Client: One target residue stands out at this site: an aspartate in a loop, ringed by side chains from my nanobody. The target is the putative NADH dehydrogenase [ubiquinone] 1 alpha subcomplex assembly factor 3 from Vitreoscilla.

Target sequence: MDFTEHNQGDVFRVDAYDAGSIEVAGQTYTQAILVKNNQVLPLDLATCQEMTEELLSELLQQSHQPELIVVGTGNKQQFLPPKLQVLIAKNRIGLEMMATPAACRTFNILLSEDRKVWAILWPTQAS

Starting nanobody: QVQLVESGGGLVQAGGSLRLSCAASGALSSFNYMTWFRQAPGKEREFVAAVNIPLDRTTYLPSVKGRFTISRDNAKNTVYLQMSSLKPEDTAVYYCGGTKRYGLLVASYYDYWGQGTQVTVSS

How do they meet?

Consultant: Every structure and outcome here is computed, with no measured affinity behind it. Numbering runs sequentially along each chain, without an antibody scheme. Your aspartate is target Asp44. It hydrogen-bonds to the nanobody's Tyr33 in CDR1, Asn52 in CDR2 and, backbone to backbone, Gly103 in CDR3. Nanobody Arg57 forms salt bridges with target Asp44 and Glu50, while CDR3 covers several target leucines. Each mutant is built on, and compared with, the best design so far, called the reference.

Client: What do Y33H and T59N do together?

Consultant: That mutant is predicted to bind better and becomes the reference. In CDR2, Thr59 only grazes target Gln31 and Asp44, whereas the amide of Asn59 hydrogen-bonds to Asp44. His33 still rests against Asp44 but lacks the tyrosine's hydrogen bond. An extra donor plausibly suits this acidic residue, though neither change is isolated.

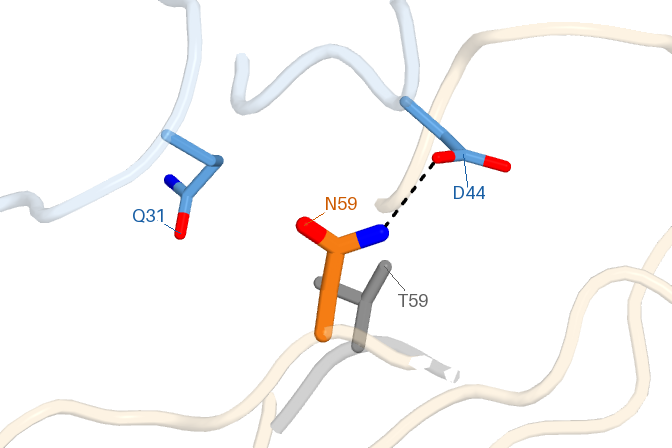
T59N beside target Gln31 and Asp44, with the old side chain gray, the new one orange and target residues blue. Each close-up shows one of several predicted models, with close polar atoms joined by dashes; the text follows the consensus of the predictions, so the two can differ.

Client: What about H33Y with L104Y?

Consultant: It ranks far lower, with no reliable binding pose to inspect. In the reference, Leu104 of CDR3 lies against target Leu55 and Leu59. Since the starting design accommodates Tyr33, I suspect the bulky tyrosine at 104, but that is inference.

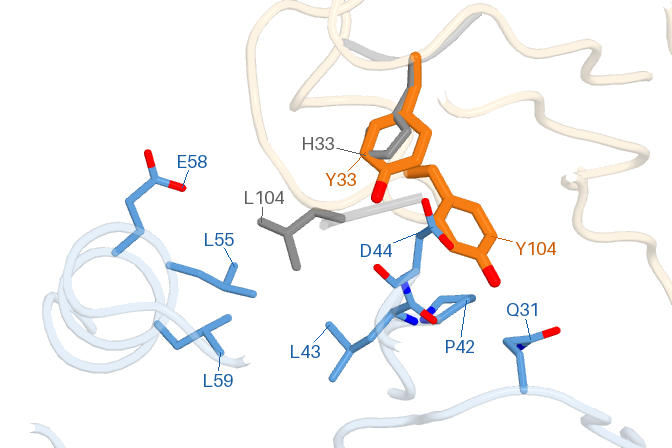
H33Y and L104Y laid onto the reference pose, near target Asp44, Leu55 and Leu59.

Client: And Y102W with L104T?

Consultant: A predicted loss. Tyr102 in CDR3 leans on target Leu45 and Thr52; tryptophan exchanges that for a hydrogen bond to the backbone of target Glu50. The short Thr104 hardly reaches target Leu55 and leaves Leu59. Both changes give up packing, so either could be responsible.

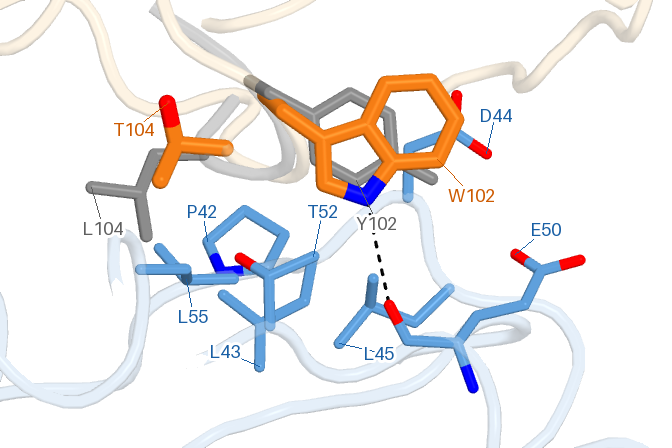
Y102W and L104T with target Leu45, Glu50, Thr52 and Leu55.

Client: How do L105F and V106I fare, further along CDR3?

Consultant: The mutant is predicted to bind worse. Phe105 keeps the leucine's contact with target Pro42 and Asp44 but loses the backbone hydrogen bond to Pro42. Ile106 only skims target Leu41, where valine sits snugly. The larger side chains may hold this stretch away from the target's strand.

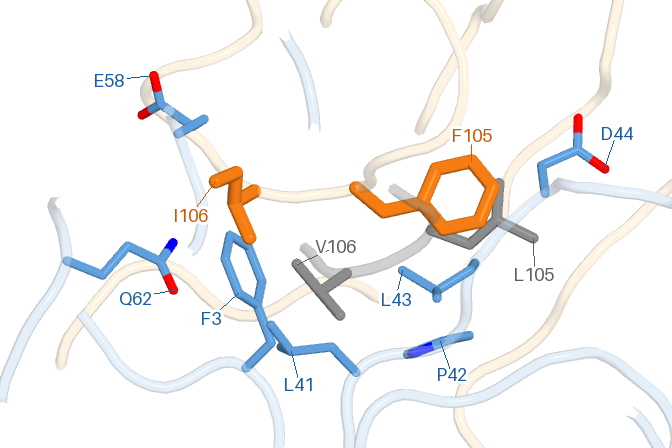
L105F and V106I with target Leu41, Pro42 and Asp44.

Client: Suppose we make Y102F and Y109A.

Consultant: The ranking is about the same, and the reference stays. Phe102 meets target Leu45 and Thr52 as tyrosine does, so the hydroxyl looks dispensable. Tyr109, also in CDR3, only brushes target Glu58 and Gln62 in this reference, which may be why alanine is tolerated.

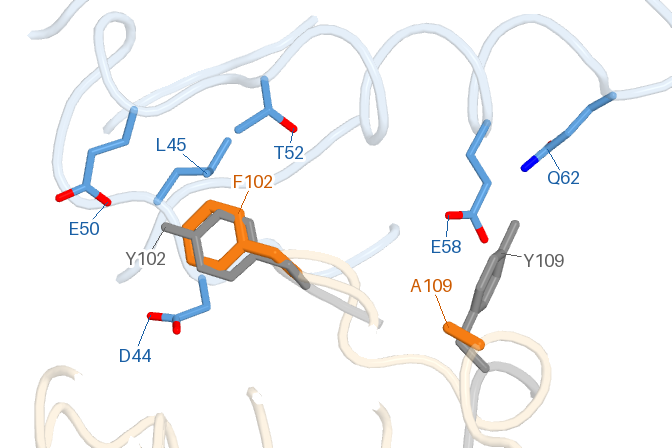
Y102F and Y109A with target Leu45, Thr52, Glu58 and Gln62.

Client: What happens with N52R alone?

Consultant: A large predicted loss. Asn52 hydrogen-bonds to target Asp44; arginine reaches that residue's backbone and makes salt bridges with both Asp44 and Glu50. Those favorable-looking contacts don't explain the result. Perhaps a long, charged side chain competes with the nanobody's Arg57, which already pairs with the same acids.

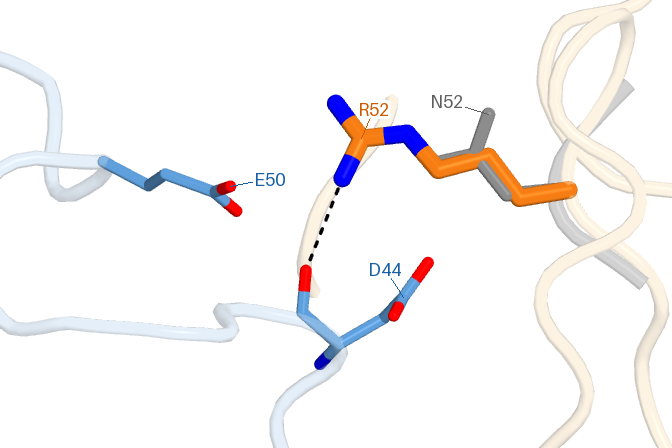
N52R with target Asp44 and Glu50.

Client: How about H33R and L104N?

Consultant: They rank far lower, and the model cannot place the nanobody with confidence. The changes remove the ring resting on target Asp44 and the leucine facing target Leu55 and Leu59. Arginine might crowd the aspartate, and a small polar amide might cover the leucines poorly, but I cannot separate the effects.

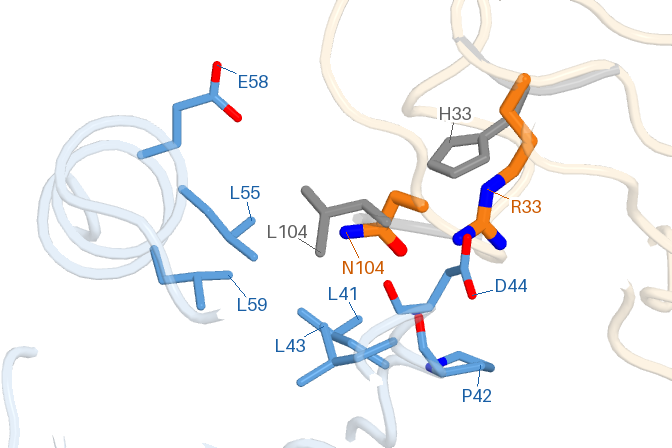
H33R and L104N laid onto the reference pose, near target Asp44, Leu55 and Leu59.

Client: What do the predictions say of R57I with Y109K?

Consultant: This mutant is predicted to bind much worse, and its pose is uncertain. Isoleucine cannot supply Arg57's salt bridges to target Asp44 and Glu50, or its side-chain hydrogen bonding. Tyr109 has little contact to lose, so position 57 is the likelier cause, although lysine may bring its own penalty.

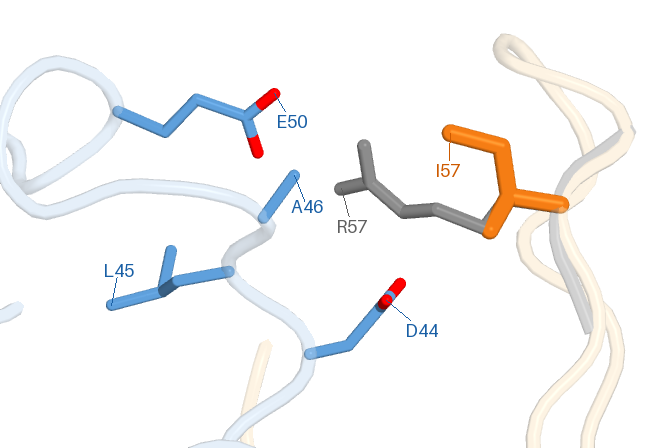
R57I laid onto the reference pose, near target Asp44 and Glu50.

Client: And V106T by itself?

Consultant: It ranks higher and is the new reference. Threonine has nearly valine's shape and keeps the contact with target Leu41. Meanwhile, the nanobody's Tyr102 gains contact with target Leu55 and a hydrogen bond to the Glu50 backbone. The new hydroxyl shows no target partner, so the benefit may come from how CDR3 settles.

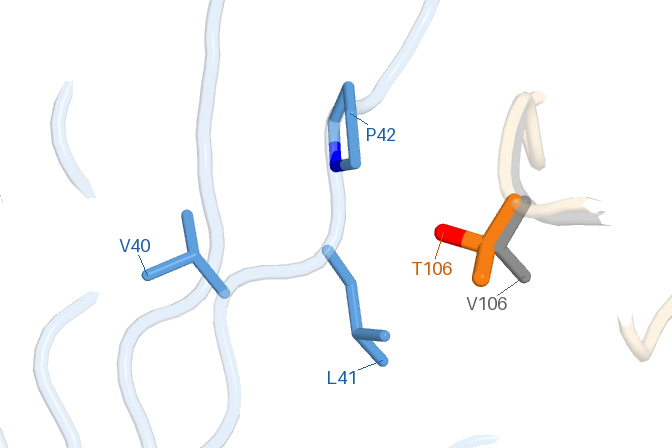
V106T with target Val40, Leu41 and Pro42.

Client: Where does R57K with Y109S land?

Consultant: Far lower in the ranking, without a trustworthy pose. Lysine keeps the positive charge but lacks arginine's broad guanidinium group, which may be needed to span target Asp44 and Glu50. Serine also removes a ring that now lies against target Glu58, so the blame could be shared.

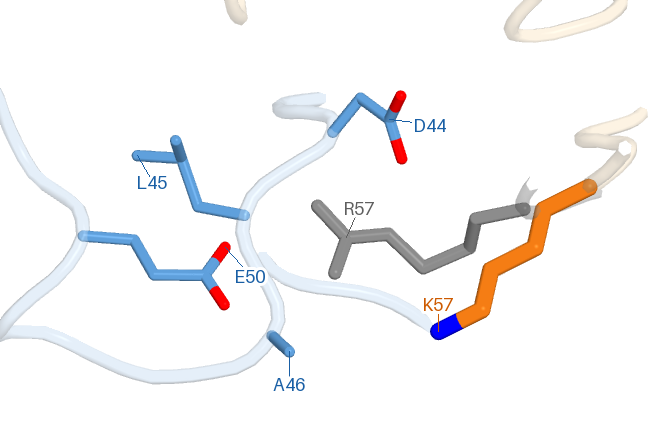
R57K with target Asp44, Leu45, Ala46 and Glu50.

Client: What does T106L do?

Consultant: It brings a predicted loss. Threonine fits against target Leu41, whereas leucine scarcely meets it despite being more hydrophobic. Isoleucine likewise loses that contact, suggesting that this spot suits a compact side chain.

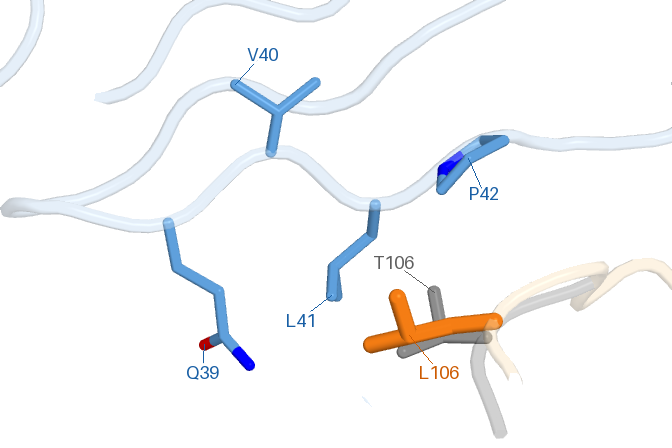
T106L with target Val40, Leu41 and Pro42.

Client: Take R57H together with L105R.

Consultant: That pair is predicted to bind far worse, and no dependable pose emerges. Histidine is shorter than arginine and mostly uncharged, a poor substitute between target Asp44 and Glu50. L105R also puts a charge where leucine nestles against target Pro42. Either could do the damage.

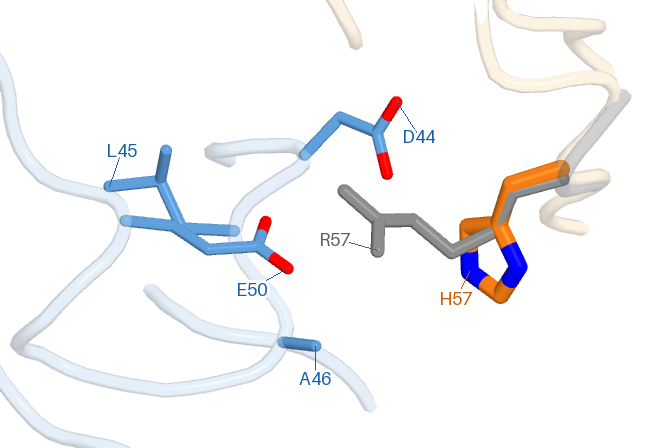
R57H laid onto the reference pose, near target Asp44 and Glu50.

Client: What comes of Y102R with L104H?

Consultant: A predicted gain, and both changes enter the reference. Leu104 touches target Leu55 in the previous reference; His104 lies against Leu55 and Leu59 and also hydrogen-bonds to Glu58. Its compact, polar ring seems suited to a helix that mixes leucines with an acid. Nanobody Tyr109 gains a hydrogen bond to target Gln62. Arg102 gives up the tyrosine's packing and backbone hydrogen bond, only grazing target Thr52 and Leu55. The contacts therefore point to histidine, but no mutant isolates it.

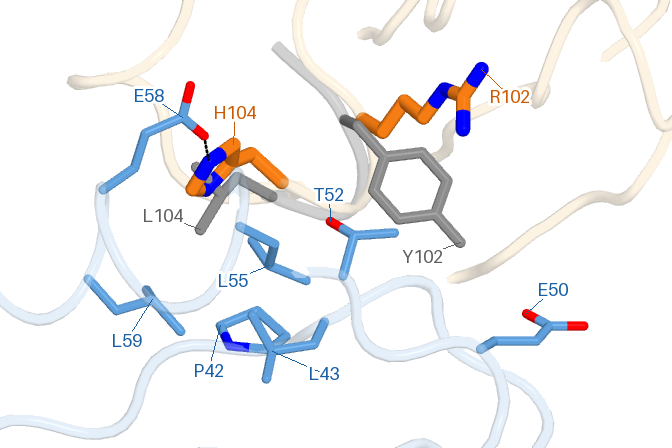
Y102R and L104H with target Thr52, Leu55, Glu58 and Leu59.

Client: And H104R with Y109Q?

Consultant: The mutant ranks much lower. Arg104 forms salt bridges with target Glu54 and Glu58 and still touches Leu55, but leaves Leu59. Gln109 loses the tyrosine's packing against target Glu58 and Gln62, along with its hydrogen bond to Gln62. Added charge pairs apparently cannot replace the fit of the rings.

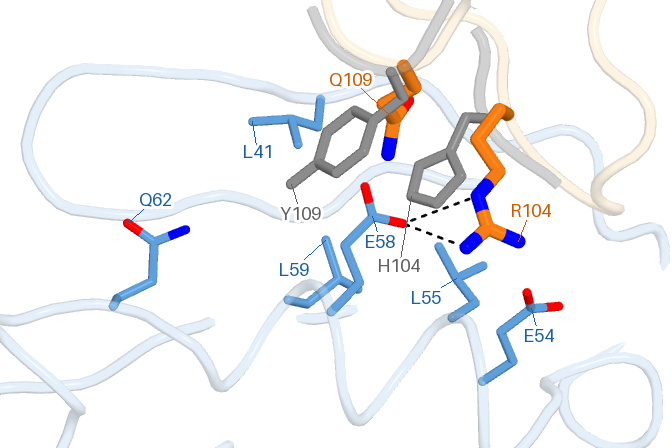
H104R and Y109Q with target Glu54, Leu55, Glu58, Leu59 and Gln62.

Client: What about N59V with G103P?

Consultant: The predicted loss is large. Val59 touches target Asp44 but cannot make asparagine's hydrogen bond. Pro103 keeps a backbone hydrogen bond with Asp44 and adds contact with target leucines, yet nanobody His104 loses Leu55 and Thr106 loses Leu41. Rigid proline may distort CDR3, though the missing amide could matter too.

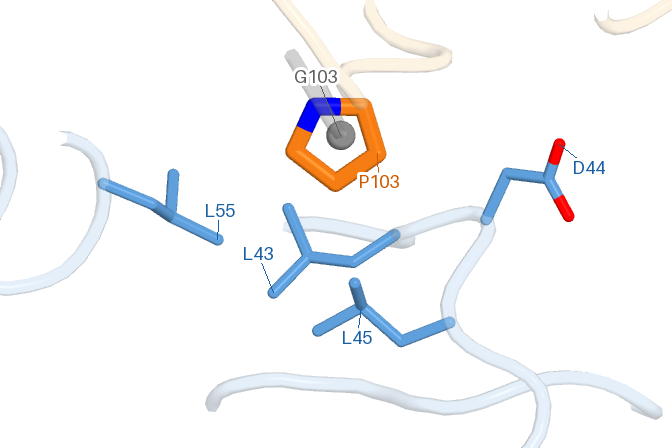
G103P with target Leu43, Asp44, Leu45 and Leu55.

Client: Which design comes out best overall?

Consultant: The one carrying Y33H, T59N, Y102R, L104H and V106T. It is predicted to bind far better than the start, with a confidently modelled interface.

Final nanobody: QVQLVESGGGLVQAGGSLRLSCAASGALSSFNHMTWFRQAPGKEREFVAAVNIPLDRTNYLPSVKGRFTISRDNAKNTVYLQMSSLKPEDTAVYYCGGTKRRGHLTASYYDYWGQGTQVTVSS

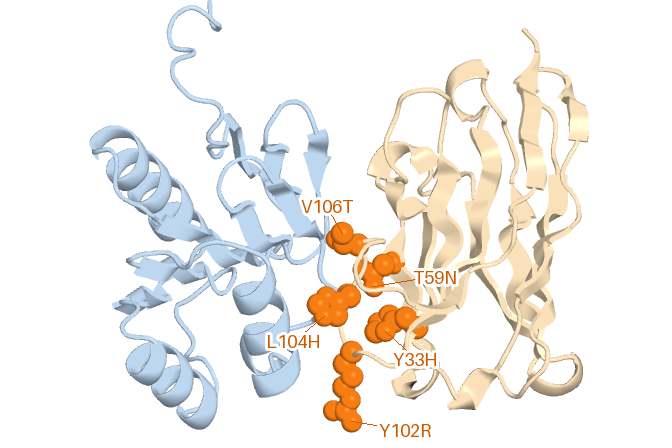
The whole final complex, with the target pale blue, the nanobody pale orange and side chains that differ from the start as orange spheres.

Client: So what does this target want from a binder?

Consultant: The predictions favor surrounding target Asp44 with hydrogen-bond partners: the nanobody's His33, Asn52 and Asn59, plus the Gly103 backbone. They favor Arg57 bridging target Asp44 and Glu50; every mutant replacing it ranks far lower, though each carries another change.

In CDR3, they favor His104 against target Leu55, Leu59 and Glu58, a leucine at 105 over target Pro42, and a compact threonine at 106 beside target Leu41. Tyr109 suits target Glu58 and Gln62 in the final design, although an earlier mutant tolerates alanine there. Position 102 appears more permissive.

The clearest things to avoid are arginine at 52 and leucine at 106, each a predicted loss on its own. Paired changes also argue against proline at 103 and against tyrosine, threonine, asparagine or arginine at 104. Although the site is acidic, the predictions favor side chains that fit it closely over simply adding positive charge.